Designing a nanobody against an EfeO-type cupredoxin-like protein

The target is an EfeO-type cupredoxin-like domain-containing protein from Azospirillum: MSAAASPTLAGDDPSFIIEFNDGTMSPQRLEVPADTRFELRLVNKGRTPAEFESLPLRKEKVLAPESESFMVIKGLDPGEYPFFDDFHPEAPPAVLVAK

The starting nanobody, numbered sequentially like the target, is: QVQLQESGGGLVAAGGSLRLSCAASGNIFLIRALGWYRQAPGKERELVASIIDDDIISYADSVKGRFTISRDNAKNTVYLAMASLKPEDTAVYYCAAILKRYYRGRRVPNAGYNYWGQGTQVTVSS

Structure prediction before any mutation:
Amino acid sequence: MSAAASPTLAGDDPSFIIEFNDGTMSPQRLEVPADTRFELRLVNKGRTPAEFESLPLRKEKVLAPESESFMVIKGLDPGEYPFFDDFHPEAPPAVLVAK
Amino acid sequence: QVQLQESGGGLVAAGGSLRLSCAASGNIFLIRALGWYRQAPGKERELVASIIDDDIISYADSVKGRFTISRDNAKNTVYLAMASLKPEDTAVYYCAAILKRYYRGRRVPNAGYNYWGQGTQVTVSS
């Protein structure tokens, strides 16, 4: 399976998925288009809470166990934007890469 | 630094009701999430219900509409009201808590670790 999610082509913003599972995040490195508005879909497949949190993006979203949510990210300058799961601090952080 | 004690389990006939309690003590101001889990013999522990940030409530599909999680802040107690009980609900029920990472700008020791109670048995007879 390709690590990169395909954007939606039906006139919606491009959409990308991050999965959380009780201390893991996948993918660890997610490429997104720079200077482009996109949807980030957050899926918690775990049995514990999770959180998408990114200090450089100034974004956070709490996810109940076995739940989904989303957020819209306005165009990012090219660069790397680390994120982590505040409910599982031992997990290695992941990164959004805007190109 | 947080202790959890479950109570309220027992034997009940199918279709009956029970209310479980989870009393929290210790550094309870650090608790960010509380939840109920259950484990039937020979099965993995599964989520039943949770409260996150005193606000976000969720239920497993198998219990939606029958179970209600609620909280009494004055008693530092979380409840699981169980109605329309089925034999499939037979399990040991556990309360669990997760602590905040930071409190007033300072890192909380052992944040992120699940704190568990000792469990309370619920048995639903046919």
């Amino acid at each position: 399976m390709s690590a990169a999610a395909s954007p939606t082509l039906a006139g919606d913003d491009p959409s990308f998925i991050i999965e959380f599972n009780d201390g893991t995040m996948s993918p660890q490195r997610l490429e997104v288009p720079a200077d482009t508005r996109f949807e980030l879909r957050l899926v918690n497949k775990g049995r514990t809470p999770a959180e998408f949190e990114s200090l450089p993006l100034r974004k956070e979203k709490v996810l109940a166990p076995e739940s989904e949510s989303f957020m819209v990210i306005k165009g990012l300058d090219p660069g790397e934007y680390p994120f982590f799961d505040d409910f599982h601090p031992e997990a290695p952080p992941a990164v959004l890469v805007a190109k | 630094q947080v202790q959890l004690q479950e109570s309220g389990g027992g034997l009940v006939a199918a279709g009956g009701s029970l209310r479980l309690s989870c009393a929290a003590s210790g550094n309870i101001f650090l608790i960010r999430a509380l939840g109920w889990y259950r484990q039937a013999p020979g099965k993995e522990r599964e989520l039943v219900a949770s409260i996150i940030d005193d606000d976000i409530i969720s239920y497993a599909d198998s219990v939606k509409g029958r179970f209600t999680i609620s909280r009494d802040n004055a008693k530092n107690t979380v409840y699981l009201a169980m109605a329309s009980l089925k034999p499939e609900d037979t399990a040991v029920y556990y309360c669990a808590a997760i602590l905040k990472r930071y409190y007033r700008g300072r890192r909380v020791p052992n944040a992120g670790y699940n704190y568990w109670g000792q469990g309370t048995q619920v048995t639903v007879s046919s």

All structures and shifts in binding here are computed, not measured.

Trial 1 changes the binder at R32->G in CDR1, I52->T in CDR2 and G112->D in CDR3. By the model, it is less likely to bind. In the starting design, R32 forms salt bridges with target E51 and D86, while I52 rests against target P49, V62, A64 and F87. The variant cannot be placed reliably, but losing both a charge and hydrophobic surface is a plausible cause. The start remains the running best.

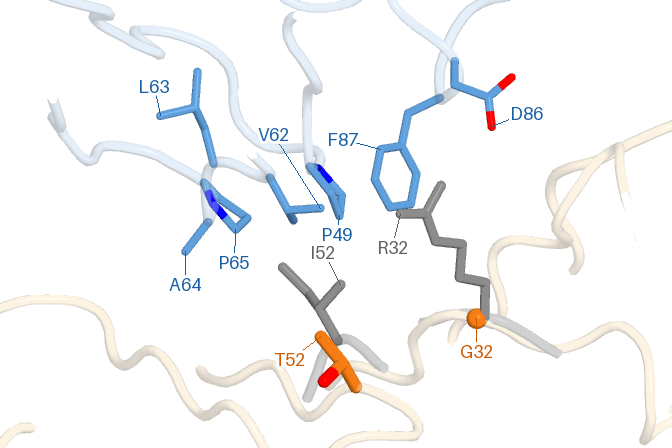
I52->T and R32->G overlaid on the earlier pose, with old side chains gray, new ones orange and target residues, including V62, D86 and F87, blue. The close-ups each come from a single predicted structure, whose polar contacts are dashed; the text goes by what most predictions agree on, which may be fewer bonds.

Trial 2 combines R32->E, S58->A in CDR2 and G112->D, and the model finds binding far less likely. No dependable pose emerges. Glutamate at 32 would face the two target acids that arginine pairs with, so repulsion is a reasonable suspect. Binder S58 and G112 only graze the target beforehand.

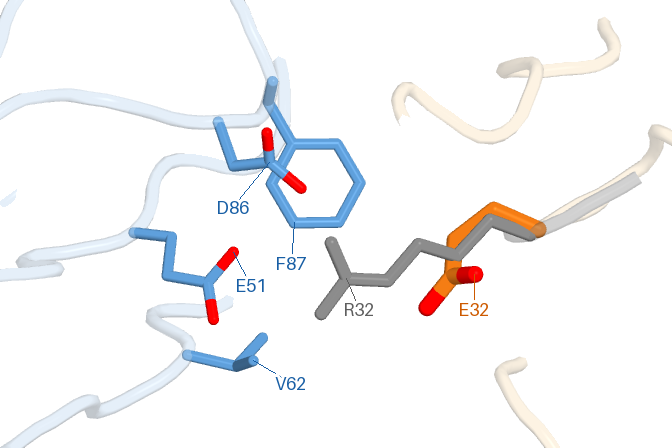
R32->E overlaid on the earlier pose, near target E51, D86 and F87.

Trial 3 makes two CDR3 changes, I98->M and R101->G. This design is far more likely to bind, by the model, and becomes the running best. The longer methionine keeps isoleucine's contacts with target P49 and F87 and also reaches T48. Glycine gives up a salt bridge to target D86 but hydrogen-bonds to it through the backbone, while binder R107 and A111 settle against target P89. The loop may fit closer without the arginine, though neither change is tested alone.

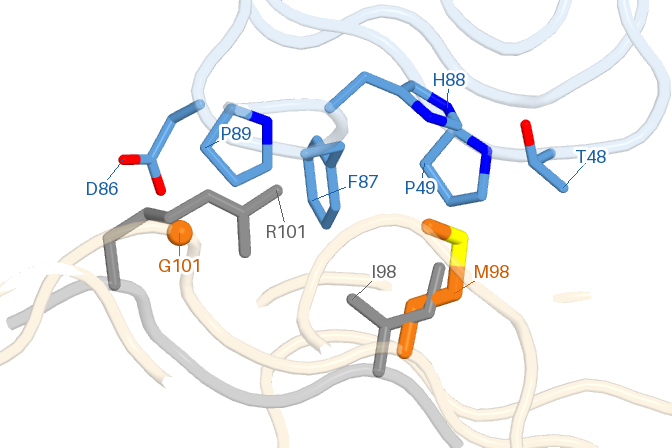
I98->M and R101->G beside target T48, P49, D86 and F87.

Trial 4 introduces A33->Y in CDR1 and K100->G in CDR3. The model rates it more likely to bind, and both changes carry forward. Alanine meets only target F87, whereas the tyrosine ring also covers P49 and P65, and prolines make good partners for aromatic rings. Position 100 merely brushes target D86 either way, so the ring is the likelier contributor.

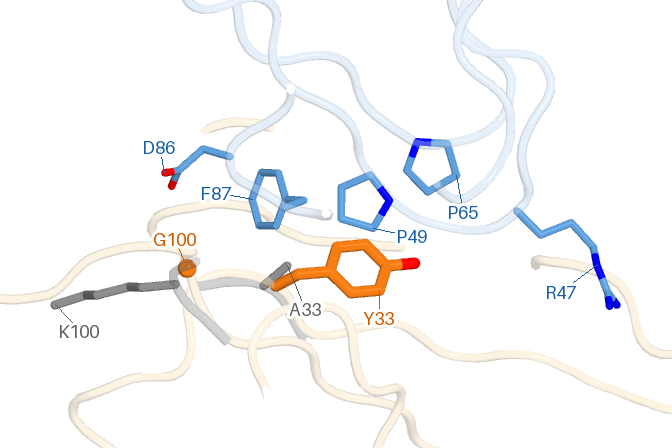
A33->Y and K100->G with target P49, P65, D86 and F87.

Trial 5 tries G101->R and Y102->R in CDR3, making binding far less likely by the model. R101 keeps the backbone bonds to target D86 and adds packing against F84 and P89. However, position 102 trades its contact with target F84 for a backbone bond to D86, and binder R107 and A111 leave P89. Two long side chains may disturb how the loop sits.

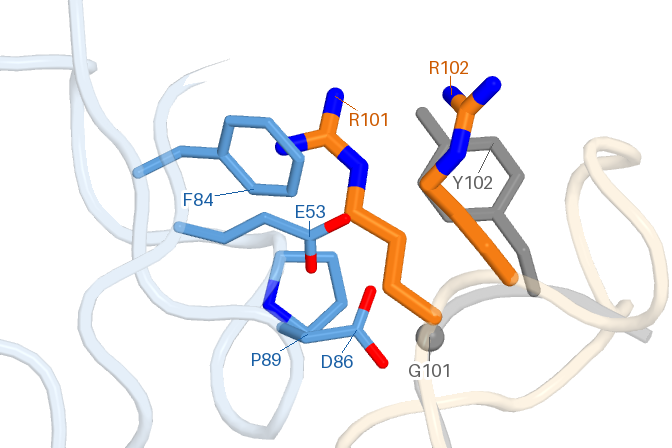
G101->R and Y102->R near target F84, D86 and P89.

Trial 6 pairs R32->A with S58->K. The model judges it much less likely to bind. Alanine still touches target F87 but cannot form the salt bridges to E51 and D86. Lysine gains contact with target A64 and a hydrogen bond to the E66 backbone, apparently too little to replace them.

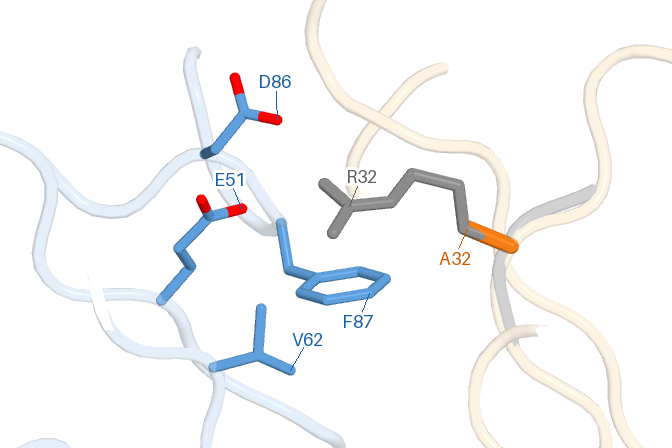
R32->A beside target E51, D86 and F87.

Trial 7 changes G101->R, Y102->G and N114->D, all in CDR3, and the modelled chance of binding drops sharply. R101 regains its salt bridge with target D86 but loses the backbone-to-backbone bond. Position 102 leaves target F84, 114 loses a faint touch on T48, and binder R107 comes off P89. The loop's fit seems to matter more than the extra ion pair.

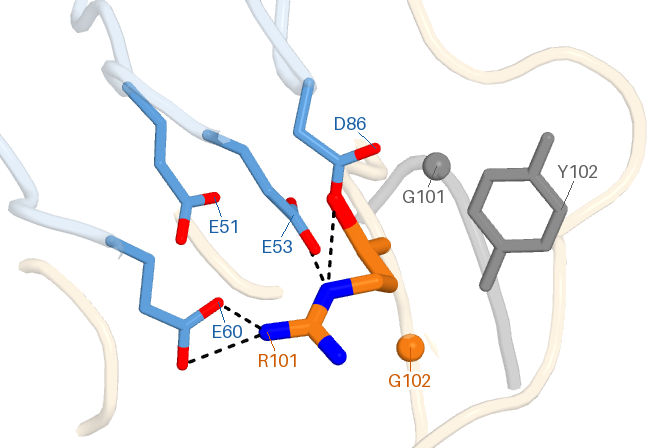
G101->R and Y102->G near target E51, E53 and D86, with the old binder overlaid on the new pose.

Trial 8, with Y33->A and M98->R, is far less likely to bind by the model. Alanine loses target P65 and scarcely reaches P49 and F87. Arginine lies against target T48, P49 and F87, so it fills space but brings a charge to a largely nonpolar patch. Either change could be costly.

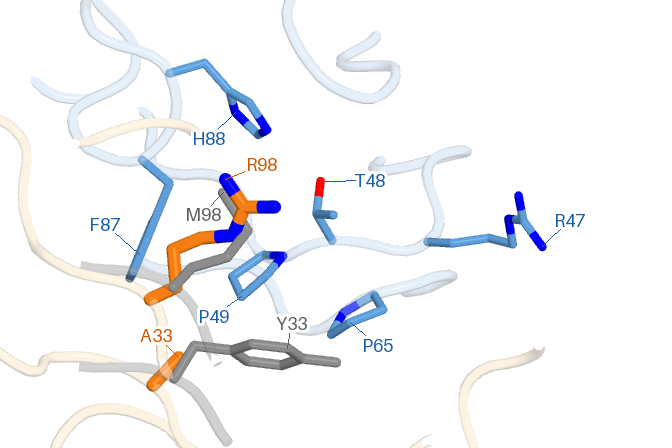
M98->R and Y33->A with target T48, P49, P65 and F87.

Trial 9 makes I56->L in CDR2 and L99->P in CDR3. Binding is about as likely as before, by the model, and the running best stands. Leucine contacts target V62 as isoleucine does, and position 99 stays at the fringe of target F87.

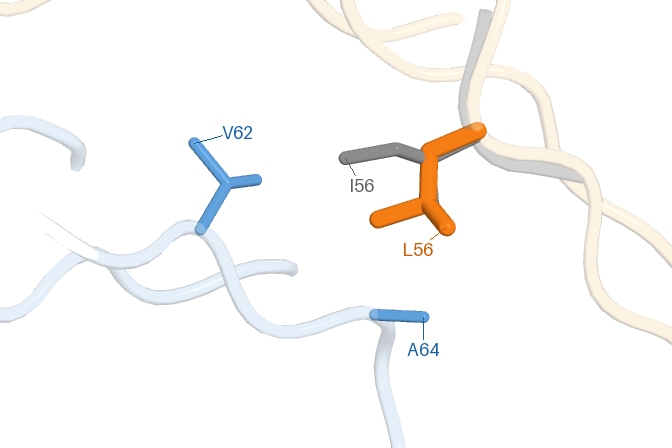
I56->L near target V62 and A64.

Trial 10 tests M98->L and G112->F, which the model finds much less likely to bind. Leucine preserves the contacts with target T48 and P49. G112, however, has a backbone hydrogen bond to the backbone of target F87, and F112 makes no lasting contact. Binder Y113 also replaces A111 against target P89, suggesting that the bulky ring shifts the loop.

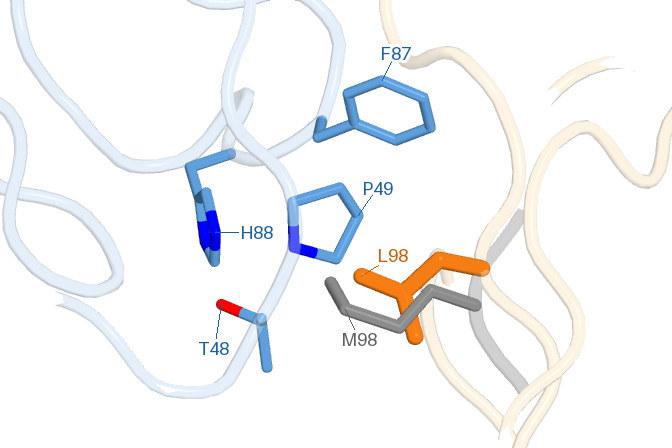
M98->L beside target T48, P49 and F87.

Trial 11 brings S50->D and I56->P in CDR2 together with A111->G in CDR3. By the model, binding becomes far less likely. Position 50 remains peripheral, but proline loses target V62 and glycine hardly reaches P89. The framework lets go too: binder Y37 and R45 lose hydrogen bonds to target R47, and binder L47 leaves target P65. The whole nanobody may have shifted.

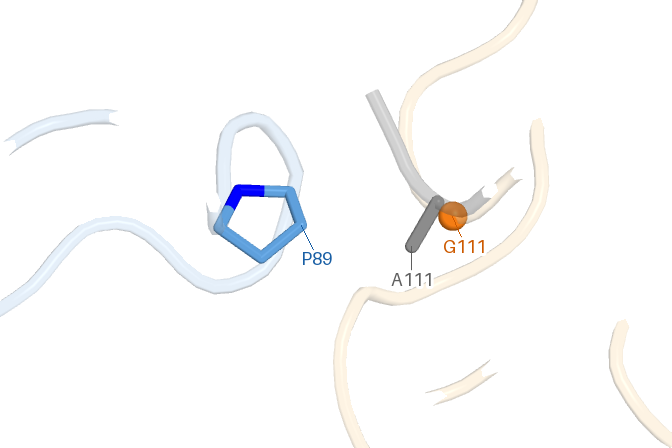
A111->G next to target P89.

Trial 12 changes I52->W, I56->M and G100->N, leaving the design much less likely to bind according to the model. Its pose is too uncertain to show new contacts. Binder I52 had fitted against target V62, A64 and F87, where tryptophan may be too large, although the other changes cannot be cleared.

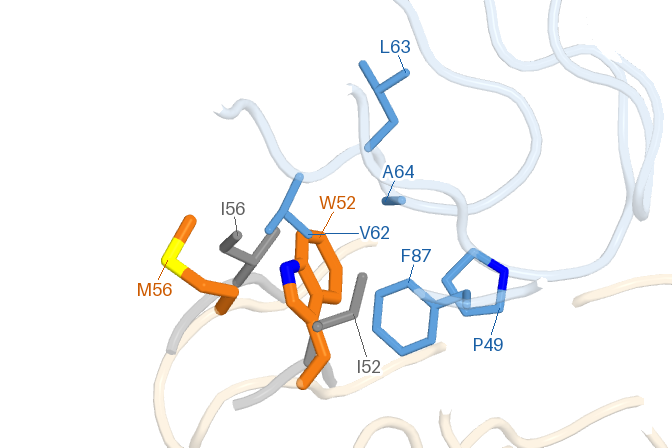
I52->W and I56->M overlaid on the earlier pose, near target V62, A64 and F87.

Trial 13 combines Y33->F, I56->E and N114->Q. The model considers it more likely to bind, making it the running best. Phenylalanine covers target P49, P65 and F87 without tyrosine's hydroxyl, glutamate still leans on V62, and glutamine only skims R47 and T48. Binder I52 loses target A64. These contacts do not explain the gain.

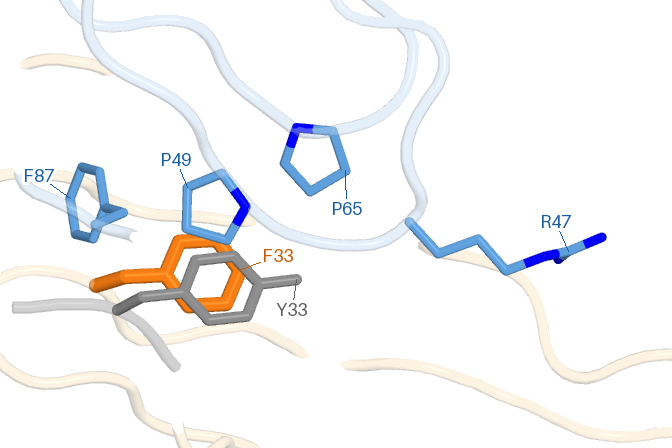
Y33->F among target R47, P49, P65 and F87.

Trial 14 tries F33->V and A111->M. Binding is far less likely by the model, which settles on no reliable pose. Valine probably cannot span target P49, P65 and F87 as the ring does, and methionine may crowd the spot where alanine meets P89.

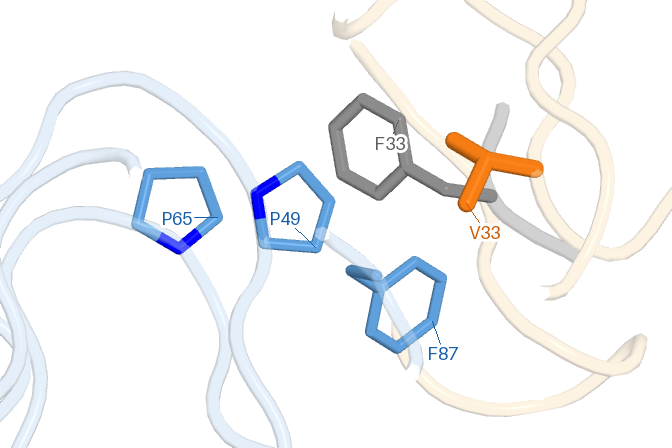
F33->V with target P49, P65 and F87.

Trial 15 makes F33->Y along with R107->K and G112->S in CDR3, and the modelled likelihood of binding falls steeply. Tyrosine keeps the ring's partners, and lysine still meets target P89. Serine loses glycine's light contact with the target loop from F87 to E90. Such small differences leave the size of the drop unexplained.

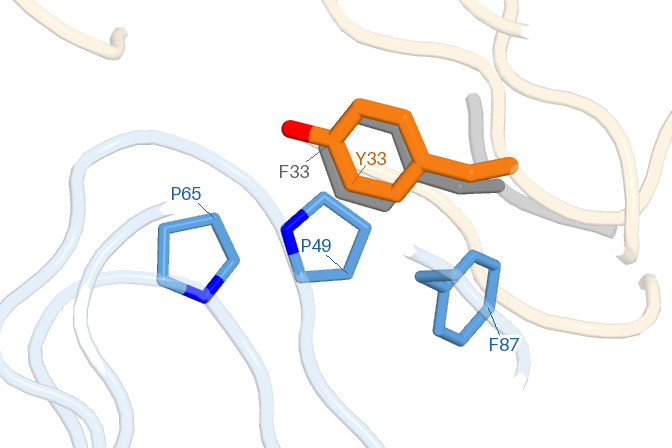
F33->Y with target P49, P65 and F87.

Trial 16 pairs Y102->K with G112->S, and the result is less likely to bind by the model. Lysine keeps the backbone bond to target D86 and forms salt bridges with E53 and D86, while serine hydrogen-bonds to E90. Tyrosine's packing against target F84 and P89 is gone, however. The new polar contacts may not repay losing the ring, the glycine or both.

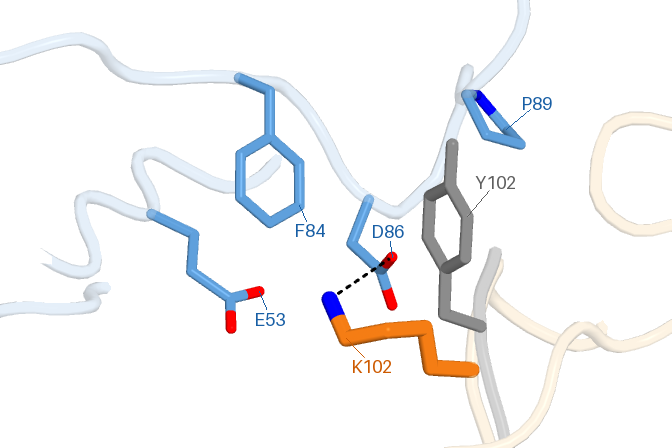
Y102->K near target E53, F84, D86 and P89.

The overall best comes from trial 13 and is far more likely to bind than the start, by the model. It carries A33->F, I56->E, I98->M, K100->G, R101->G and N114->Q, and its interface is confidently predicted.

Its sequence is: QVQLQESGGGLVAAGGSLRLSCAASGNIFLIRFLGWYRQAPGKERELVASIIDDDEISYADSVKGRFTISRDNAKNTVYLAMASLKPEDTAVYYCAAMLGGYYRGRRVPNAGYQYWGQGTQVTVSS

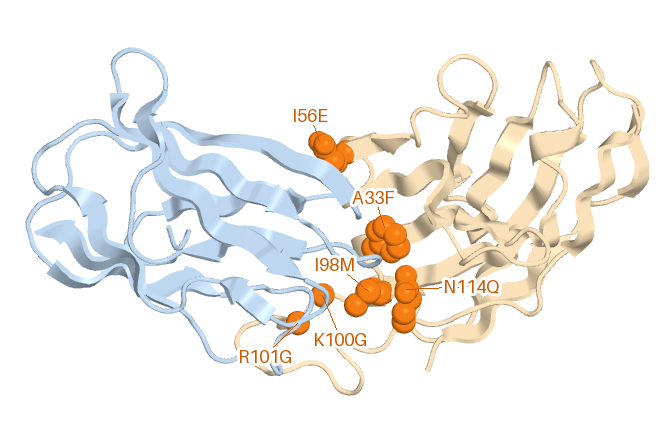
The final complex, with the target pale blue, the binder pale orange and side chains that differ from the start as orange spheres.

Because changes always come in groups, the preference at each position is an inference. The predictions favor a binder with arginine at 32 to pair with target E51 and D86, and nonpolar side chains around target F87: an aromatic ring at 33 spanning P49 and P65, isoleucine at 52 and methionine at 98. Framework residues Y37, E44 and R45 hold target R47, while position 56 accepts several side chains that reach target V62.

In CDR3, the predictions favor glycine at 101 with its backbone bonded to target D86, tyrosine at 102 against F84 and P89, binder R107 and A111 on that same proline, and glycine at 112. They disfavor removing the charge at 32, shrinking the ring at 33, adding bulk at 101 or 112, and trading close packing for extra salt bridges.